Researcher: This site on the TIGR01244 family sulfur transferase from Blastomonas marina sets arginines beside an acidic loop and patches of nonpolar surface. A binder has to deal with both charges while displacing water, and ours is a 79-residue minibinder.

The target sequence is MSTFKPLSDTVFTSPQIDPSDLAEAKAQGITLVVNNRPDDEEAGQPAGAEIEAAARTLGLDYVAIPISGTFEAAKVDAMRDALAKNDGKTLAFCRTGTRSAHLWGLAEARDGSPLDAIKQAGADAGYDLSRLDALLAQL

The starting design is GEEEEERRRRLAEEAARRLRRFYEERGRRVLSVKVYIDPDGDVWIFLRSEDSPTPTIYTLSISTREAVERFFRRLLESQ

Co-folded model of the target and the binder:
Amino acid sequence: MSTFKPLSDTVFTSPQIDPSDLAEAKAQGITLVVNNRPDDEEAGQPAGAEIEAAARTLGLDYVAIPISGTFEAAKVDAMRDALAKNDGKTLAFCRTGTRSAHLWGLAEARDGSPLDAIKQAGADAGYDLSRLDALLAQL
Amino acid sequence: GEEEEERRRRLAEEAARRLRRFYEERGRRVLSVKVYIDPDGDVWIFLRSEDSPTPTIYTLSISTREAVERFFRRLLESQ
Repeated sequence: MSTFKPLSDTVFTSPQIDPSDLAEAKAQGITLVVNNRPDDEEAGQPAGAEIEAAARTLGLDYVAIPISGTFEAAKVDAMRDALAKNDGKTLAFCRTGTRSAHLWGLAEARDGSPLDAIKQAGADAGYDLSRLDALLAQL
Repeated sequence: GEEEEERRRRLAEEAARRLRRFYEERGRRVLSVKVYIDPDGDVWIFLRSEDSPTPTIYTLSISTREAVERFFRRLLESQ
């Protein structure tokens, strides 16, 4: 069974998913898949296009916001937009979920959520978001 | 296992050295480069340069030399 880690009532993270995971995502109420992993990071990595096709076949929306290197302001704003437009639940993934959790945290902080609450939500989901202070400073 | 962890560490240290060179080739003085590897194997590089009051933080998913080369290719393209 796929385990989607809750960051909030509506936003979840996962390590790399396969197209076959999307039926379970839909069953759990996911309406948007956010892919935070650049293609071709590892041999055998599912292509983002394959995941997109599977998501759309099931009626889920899909957006790619790949993170490699720095967390750029434009990527944070793209995540804010994607989350704001989705009326249902969002599943964000990368290799381990860690980049997705950080991007979520930056998006929430830019929306005005208290940083301590963001870090606690991350910790409850198993992510150390202590780096958010420094990441925000470099935006 | 242990062989994978060691490979990731070696590649992470190589990436940090190349990142320092990347800055220096562009006239930027690097004060320090620190590498942190998450328990899940993701690499974080904290680079302090003289021209910035805060470190620049890079996140990399490194499992092979090809991944390091891809990271730098993308970094060059973002210039």

Modeller: The structures and binding effects I describe are all computed predictions, not laboratory measurements.

Researcher: What happens to binding with G41Y, W44E and A67H together?

Modeller: It likely drops sharply. Binder Trp44 lies against target Phe71, His102 and Arg131, while binder Gly41 and Ala67 only graze the target. The mutant has no reliable docked structure. Trading a large ring for a carboxylate could be costly, but the three mutations can't be separated.

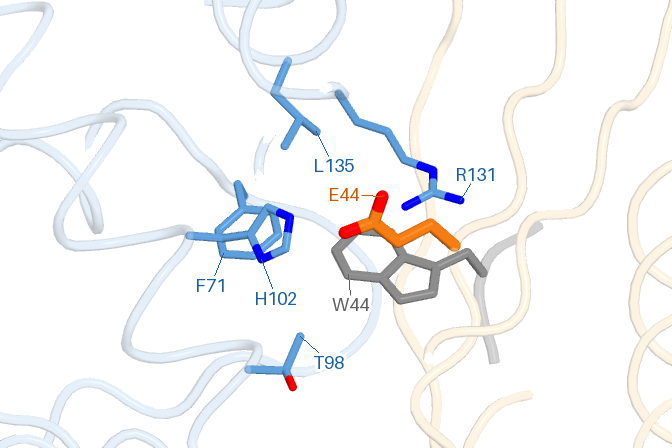
W44E near target Phe71, His102 and Arg131, with the old side chain gray, the new one orange and target residues blue. Each close-up shows one of several predicted models, with close polar atoms joined by dashes; the discussion ignores those that don't recur across predictions.

Researcher: Is the Y58H candidate going to bind worse?

Modeller: Yes, it is predicted to. Binder Tyr58, on the third strand, rests on target Gly69 and Thr70, and with histidine the complex can't be placed with confidence. The smaller, more polar ring may cover that loop less well.

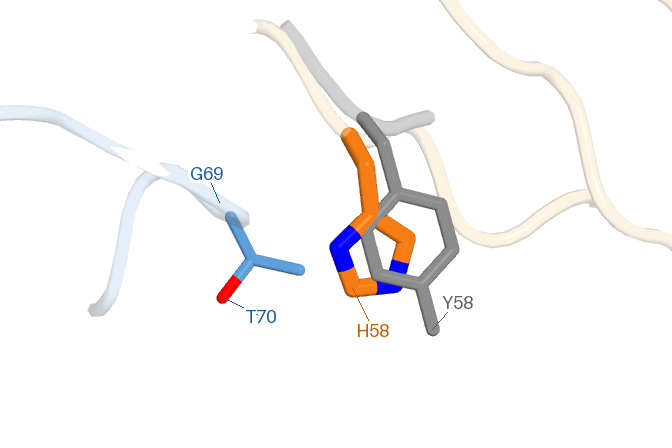
Y58H beside target Gly69 and Thr70.

Researcher: In what direction, if any, would Y58N move binding?

Modeller: Steeply downward, by prediction, again without a dependable binding mode. Asparagine has no ring to lay over target Gly69 and Thr70. The order of tyrosine, histidine, then asparagine suggests that broad, flat surface matters here.

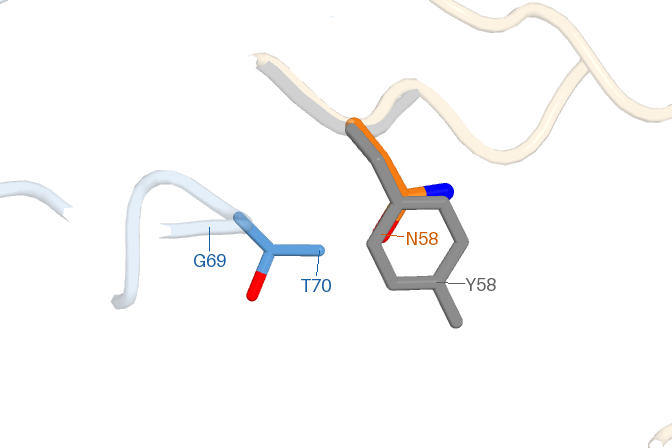
Y58N beside target Gly69 and Thr70.

Researcher: Would R8Y bind better or worse than the working design?

Modeller: Neither; it is predicted to be about the same, so we keep the starting design. Binder Arg8, in the first helix, forms a salt bridge with target Glu42 but also sits near positive target Arg95. Tyrosine makes no lasting contact, so perhaps an attraction and a repulsion vanish together.

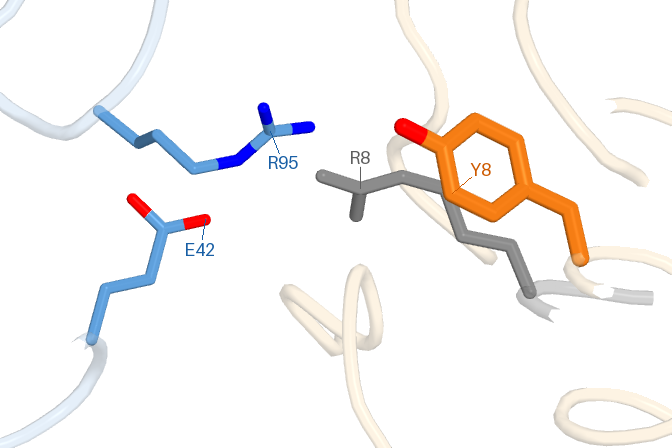
R8Y with target Glu42 and Arg95.

Researcher: What's the binding verdict on I57A?

Modeller: Unfavorable: much weaker predicted binding. Binder Ile57 nestles against target Ala134 and Leu135, and its backbone hydrogen-bonds to target Gln138. Alanine yields no trustworthy complex, probably because a methyl group is too small to cover that nonpolar helix face.

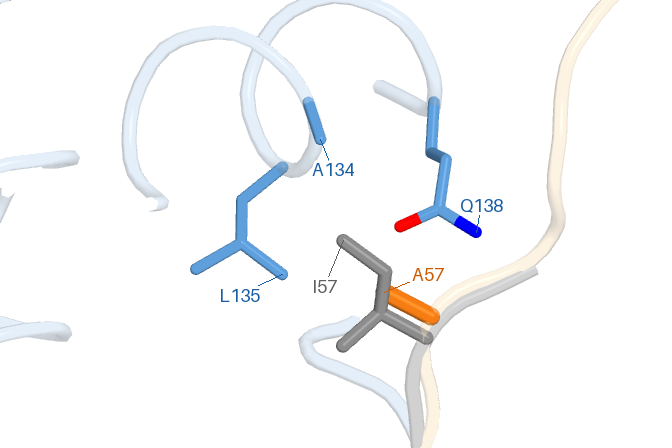
I57A near target Ala134, Leu135 and Gln138.

Researcher: What happens to binding with D38E, S61N and F71M?

Modeller: It likely stays put, so none is kept. Binder Glu38 preserves the aspartate's salt bridge to target Arg131, and binder Met71 touches target Gly69 as the phenylalanine does. Binder Asn61 trades the serine's hydrogen bond to target Arg95 for packing against Arg95 and Arg99. Gains and losses could be offsetting each other.

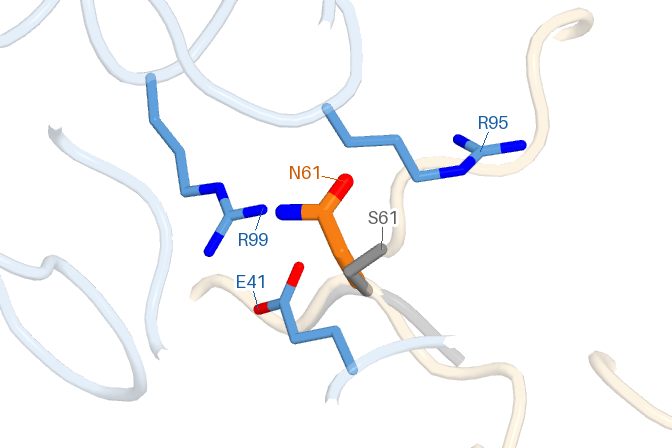
S61N among target Glu41, Arg95 and Arg99.

Researcher: Is T59F going to bind worse?

Modeller: No, far better in the prediction, and it joins the working design. Binder Thr59 pairs its backbone with that of target Gly69 and touches target Phe71 and Arg99. Phenylalanine keeps the backbone bond and the Arg99 contact, though not the one with Phe71. The contacts alone don't explain the gain, but an aromatic face may suit the arginine's flat, charged group.

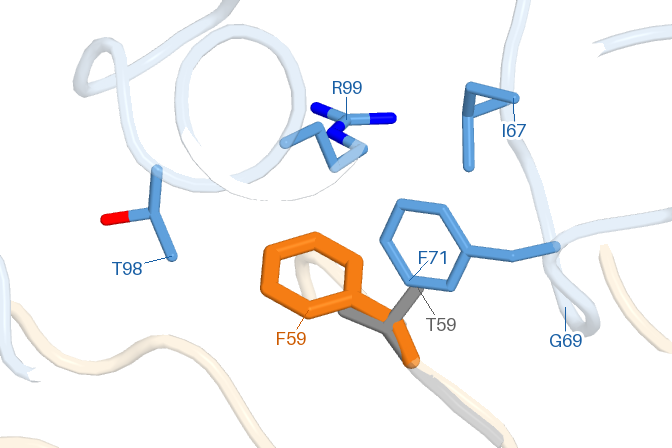
T59F with target Gly69, Phe71, Thr98 and Arg99.

Researcher: Which way, if any, would Y36E move binding?

Modeller: Upward, as modelled, and we carry it forward. In the working design, binder Tyr36 on the first strand only brushes target Arg131. Glutamate forms a salt bridge with it, alongside binder Asp38, so the gain plausibly comes from giving that arginine another negative partner.

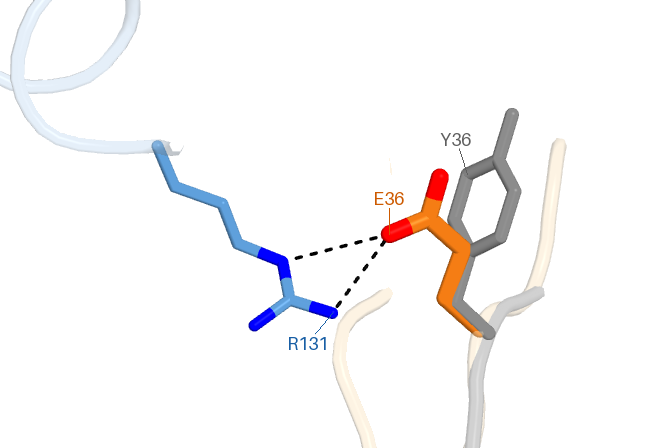
Y36E beside target Arg131.

Researcher: Would I57V bind better or worse than the working design?

Modeller: About equally, by prediction, so isoleucine stays. Valine retains the packing on target Ala134, Leu135 and Gln138 and the backbone bond. Binder Thr54 also meets target Ala137, and binder Arg74 meets target Ser68. Unlike alanine, a branched side chain one carbon short of isoleucine seems sufficient.

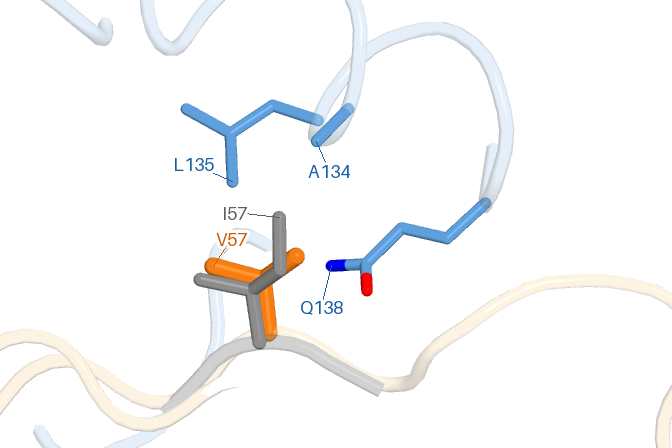
I57V against target Ala134, Leu135 and Gln138.

Researcher: What's the verdict on E36Q, G41R and D42K?

Modeller: Strongly unfavorable for predicted binding, with no convincing docked arrangement. Binder Glu36 loses the charge that pairs with target Arg131. Binder Asp42, which bridges to target Arg95 and hydrogen-bonds to target Thr96 and Thr98, turns positive, as does its neighbour Gly41. Repulsion from the target's arginines is a reasonable inference, though no single mutation can be blamed.

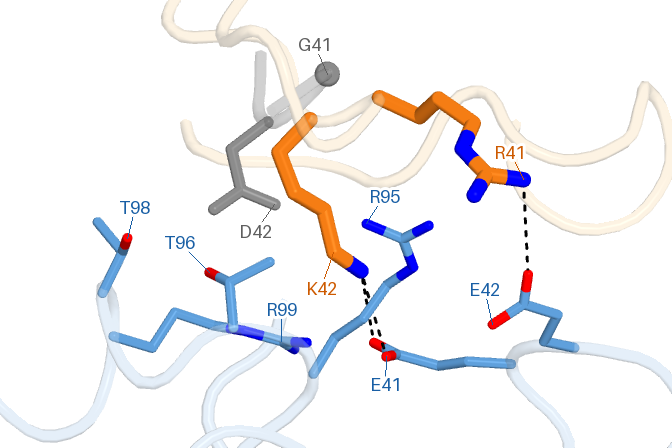
D42K and G41R near target Arg95, Thr96, Thr98 and Arg99.

Researcher: What does E6R do to binding?

Modeller: Likely nothing much, and it isn't kept. Binder position 6, in the first helix, makes no persistent target contact as glutamate or arginine. This charge reversal is presumably too far away to matter.

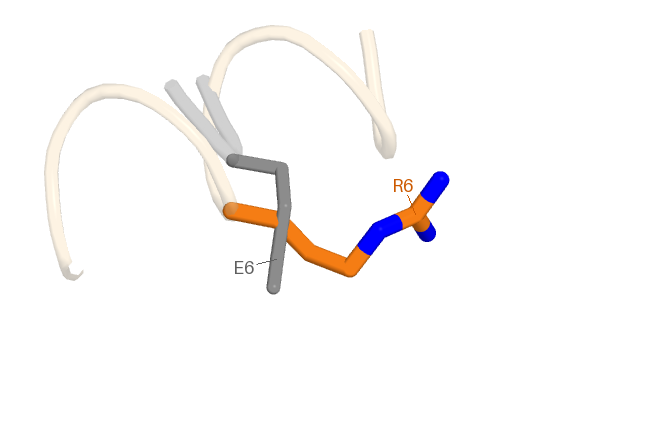
E6R, with no target residue close enough to be drawn.

Researcher: Is the S63E candidate going to bind worse?

Modeller: No, it is expected to bind better, and it becomes the working design. Binder Ser63, in a loop, hydrogen-bonds to the backbone of target Glu41 and touches target Glu42. Glutamate gives up that bond but forms a salt bridge with target Arg95, while binder Ser61 shifts from Arg95 to Glu41. The new pairing apparently outweighs the like charge of Glu42 nearby.

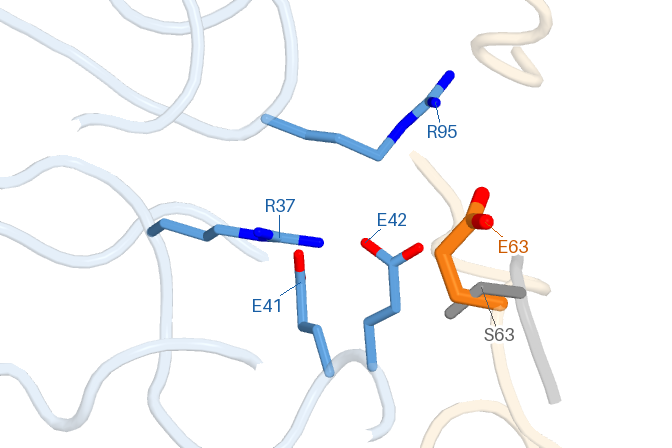
S63E among target Arg37, Glu41, Glu42 and Arg95.

Researcher: In what direction would F46Y, I57L and F71W move binding?

Modeller: Downward, in the prediction. Binder Tyr46 hydrogen-bonds to target Arg131, where phenylalanine simply packs. Binder Leu57 adds Arg131 to the isoleucine's contacts, and binder Trp71 still meets target Gly69. Binder Glu63 loses its packing on target Arg95, although binder Ser61 regains its bond there. These contacts don't clearly explain the decline or single out a mutation.

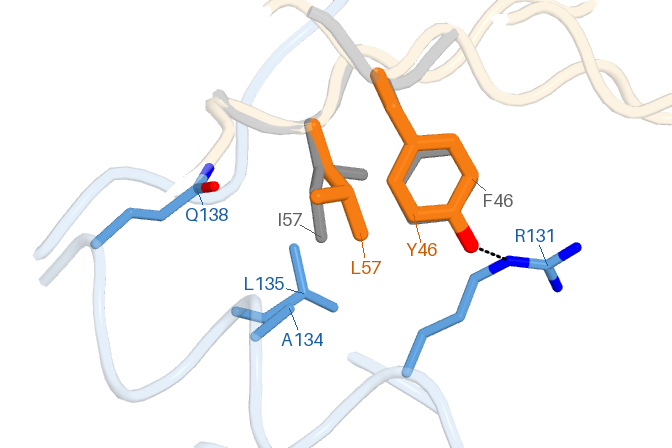
I57L and F46Y with target Arg131, Ala134, Leu135 and Gln138.

Researcher: Would S61P bind better or worse than the working design?

Modeller: Neither; the predictions are similar, and serine remains. Both residues lean on target Glu41, which binder Ala67 now touches too. The hydroxyl at this binder loop position seems dispensable in this design.

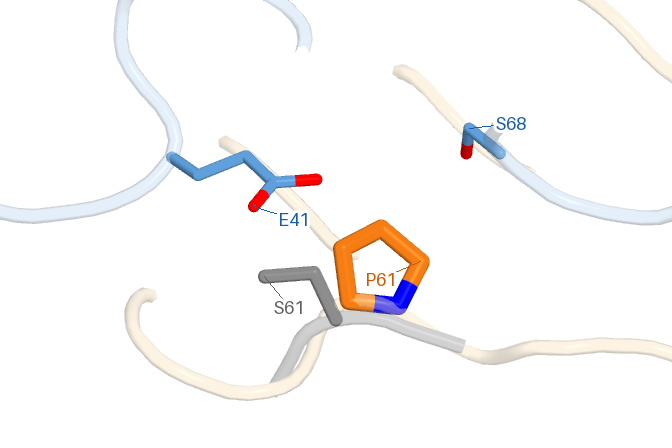
S61P near target Glu41 and Ser68.

Researcher: What's the binding verdict on F59L?

Modeller: Unfavorable, with a large predicted loss. Like phenylalanine, binder Leu59 keeps the backbone bond to target Gly69 and packs on target Arg99. It also touches target Phe71, while binder Trp44 loses its contact there. Since threonine and leucine both fall well short, I infer that this position favors a flat aromatic ring over merely nonpolar bulk.

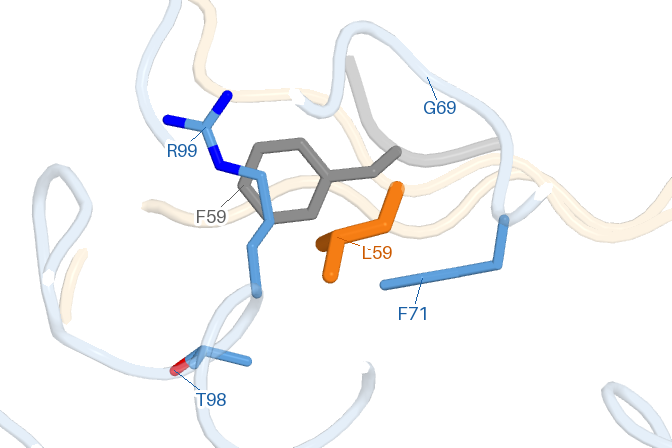
F59L with target Gly69, Phe71, Thr98 and Arg99.

Researcher: What happens to binding in the T54V candidate?

Modeller: It likely holds level, so threonine stays. Binder Thr54, in a loop, just skims target Ala137, whereas valine settles against Ala137 and Gln138. Extra contact at the interface's edge seems to buy little by itself.

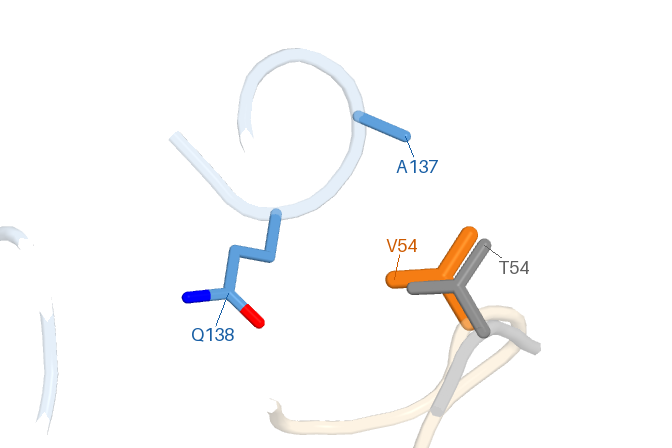
T54V beside target Ala137 and Gln138.

Researcher: Are T54V, I57V and A67M together going to bind worse?

Modeller: No, better as computed, and all three enter the working design. Binder Val54 and Val57 both gain packing on target Gln138. Binder Met67, in the second helix, reaches target Glu42, whereas alanine hardly reaches target Glu41. Binder Trp44 adds target Leu135, binder Phe59 adds target Thr98, and binder Ser61 bonds to target Arg95 again. Two like-charge approaches disappear, as does binder Asp40's backbone bond to Arg95. Each valine alone makes little difference, which points to the methionine or the combination, but A67M is never tested alone.

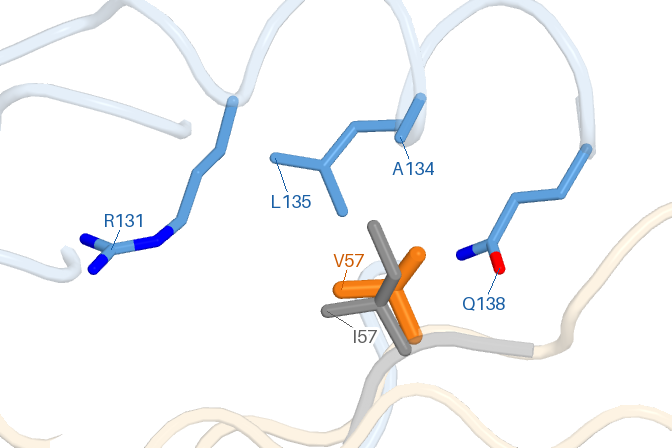
I57V with target Arg131, Ala134, Leu135 and Gln138.

Researcher: Where would D40L, D42Y and M67N take binding?

Modeller: Far downward, according to the prediction. Binder Asp40 and Asp42 both contact target Thr96, and Asp42 bridges to target Arg95; their replacements only graze that region. Binder Asn67 loses the methionine's contact with target Glu42. The links from binder Ser61 and Glu63 to Arg95 go too. Dismantling that polar network probably matters, though the mutations aren't isolated.

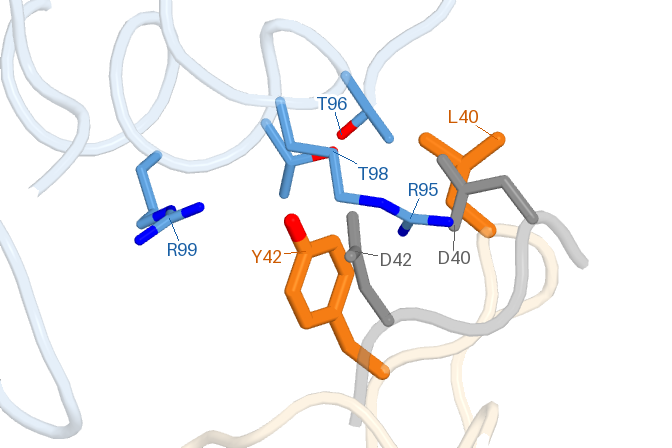
D42Y and D40L near target Arg95, Thr96, Thr98 and Arg99.

Researcher: Would F71M bind better or worse than the working design?

Modeller: Much worse, by prediction. Binder Phe71 covers target Gly69, which methionine scarcely reaches here, and binder Met67 moves from target Glu42 to Glu41. Yet F71M alongside D38E and S61N keeps the Gly69 contact with no net cost, so its effect seems to depend on the surrounding residues.

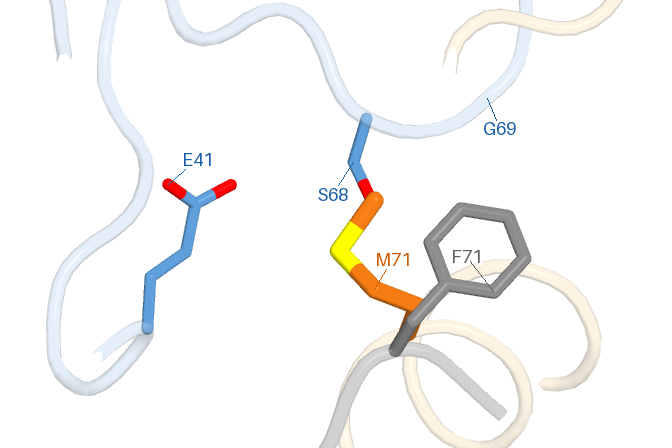
F71M near target Glu41, Ser68 and Gly69.

Researcher: Which design comes out best overall?

Modeller: The one carrying Y36E, T54V, I57V, T59F, S63E and A67M. It is predicted to bind far better than the start, with a confidently modelled interface.

Its sequence is GEEEEERRRRLAEEAARRLRRFYEERGRRVLSVKVEIDPDGDVWIFLRSEDSPVPTVYFLSIETREMVERFFRRLLESQ

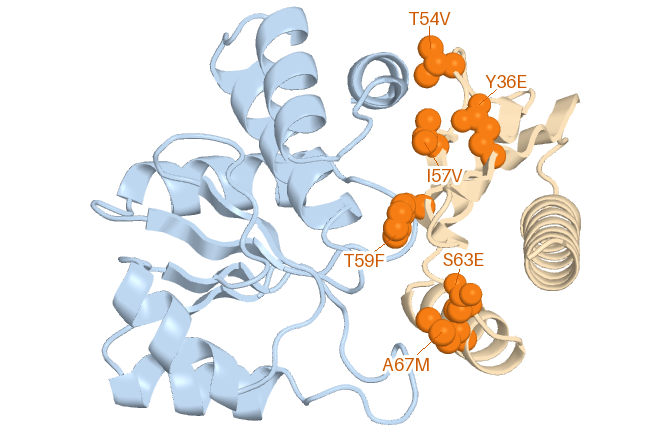
The final complex, with the target pale blue, the binder pale orange and side chains that differ from the start as orange spheres.

Researcher: So what does this target want from a binder?

Modeller: The predictions favor acids facing its arginines: binder Glu36 and Asp38 at target Arg131, and binder Asp42 and Glu63 at target Arg95. Along the binder's third strand, they favor isoleucine or valine at 57 against target Ala134 and Leu135, tyrosine at 58 over target Gly69 and Thr70, and phenylalanine at 59 against target Arg99, its backbone paired with Gly69.

They also favor keeping binder Phe71 over target Gly69 in this design. Binder Trp44 and Met67 look useful, though evidence for them and for Asp42 comes only from combined mutations. Binder positions 6, 8, 54 and 61 appear more tolerant. The changes to avoid, on these predictions, are alanine at 57, smaller side chains at 58 or 59, and combinations that strip acids or add positive charge near the target's arginines.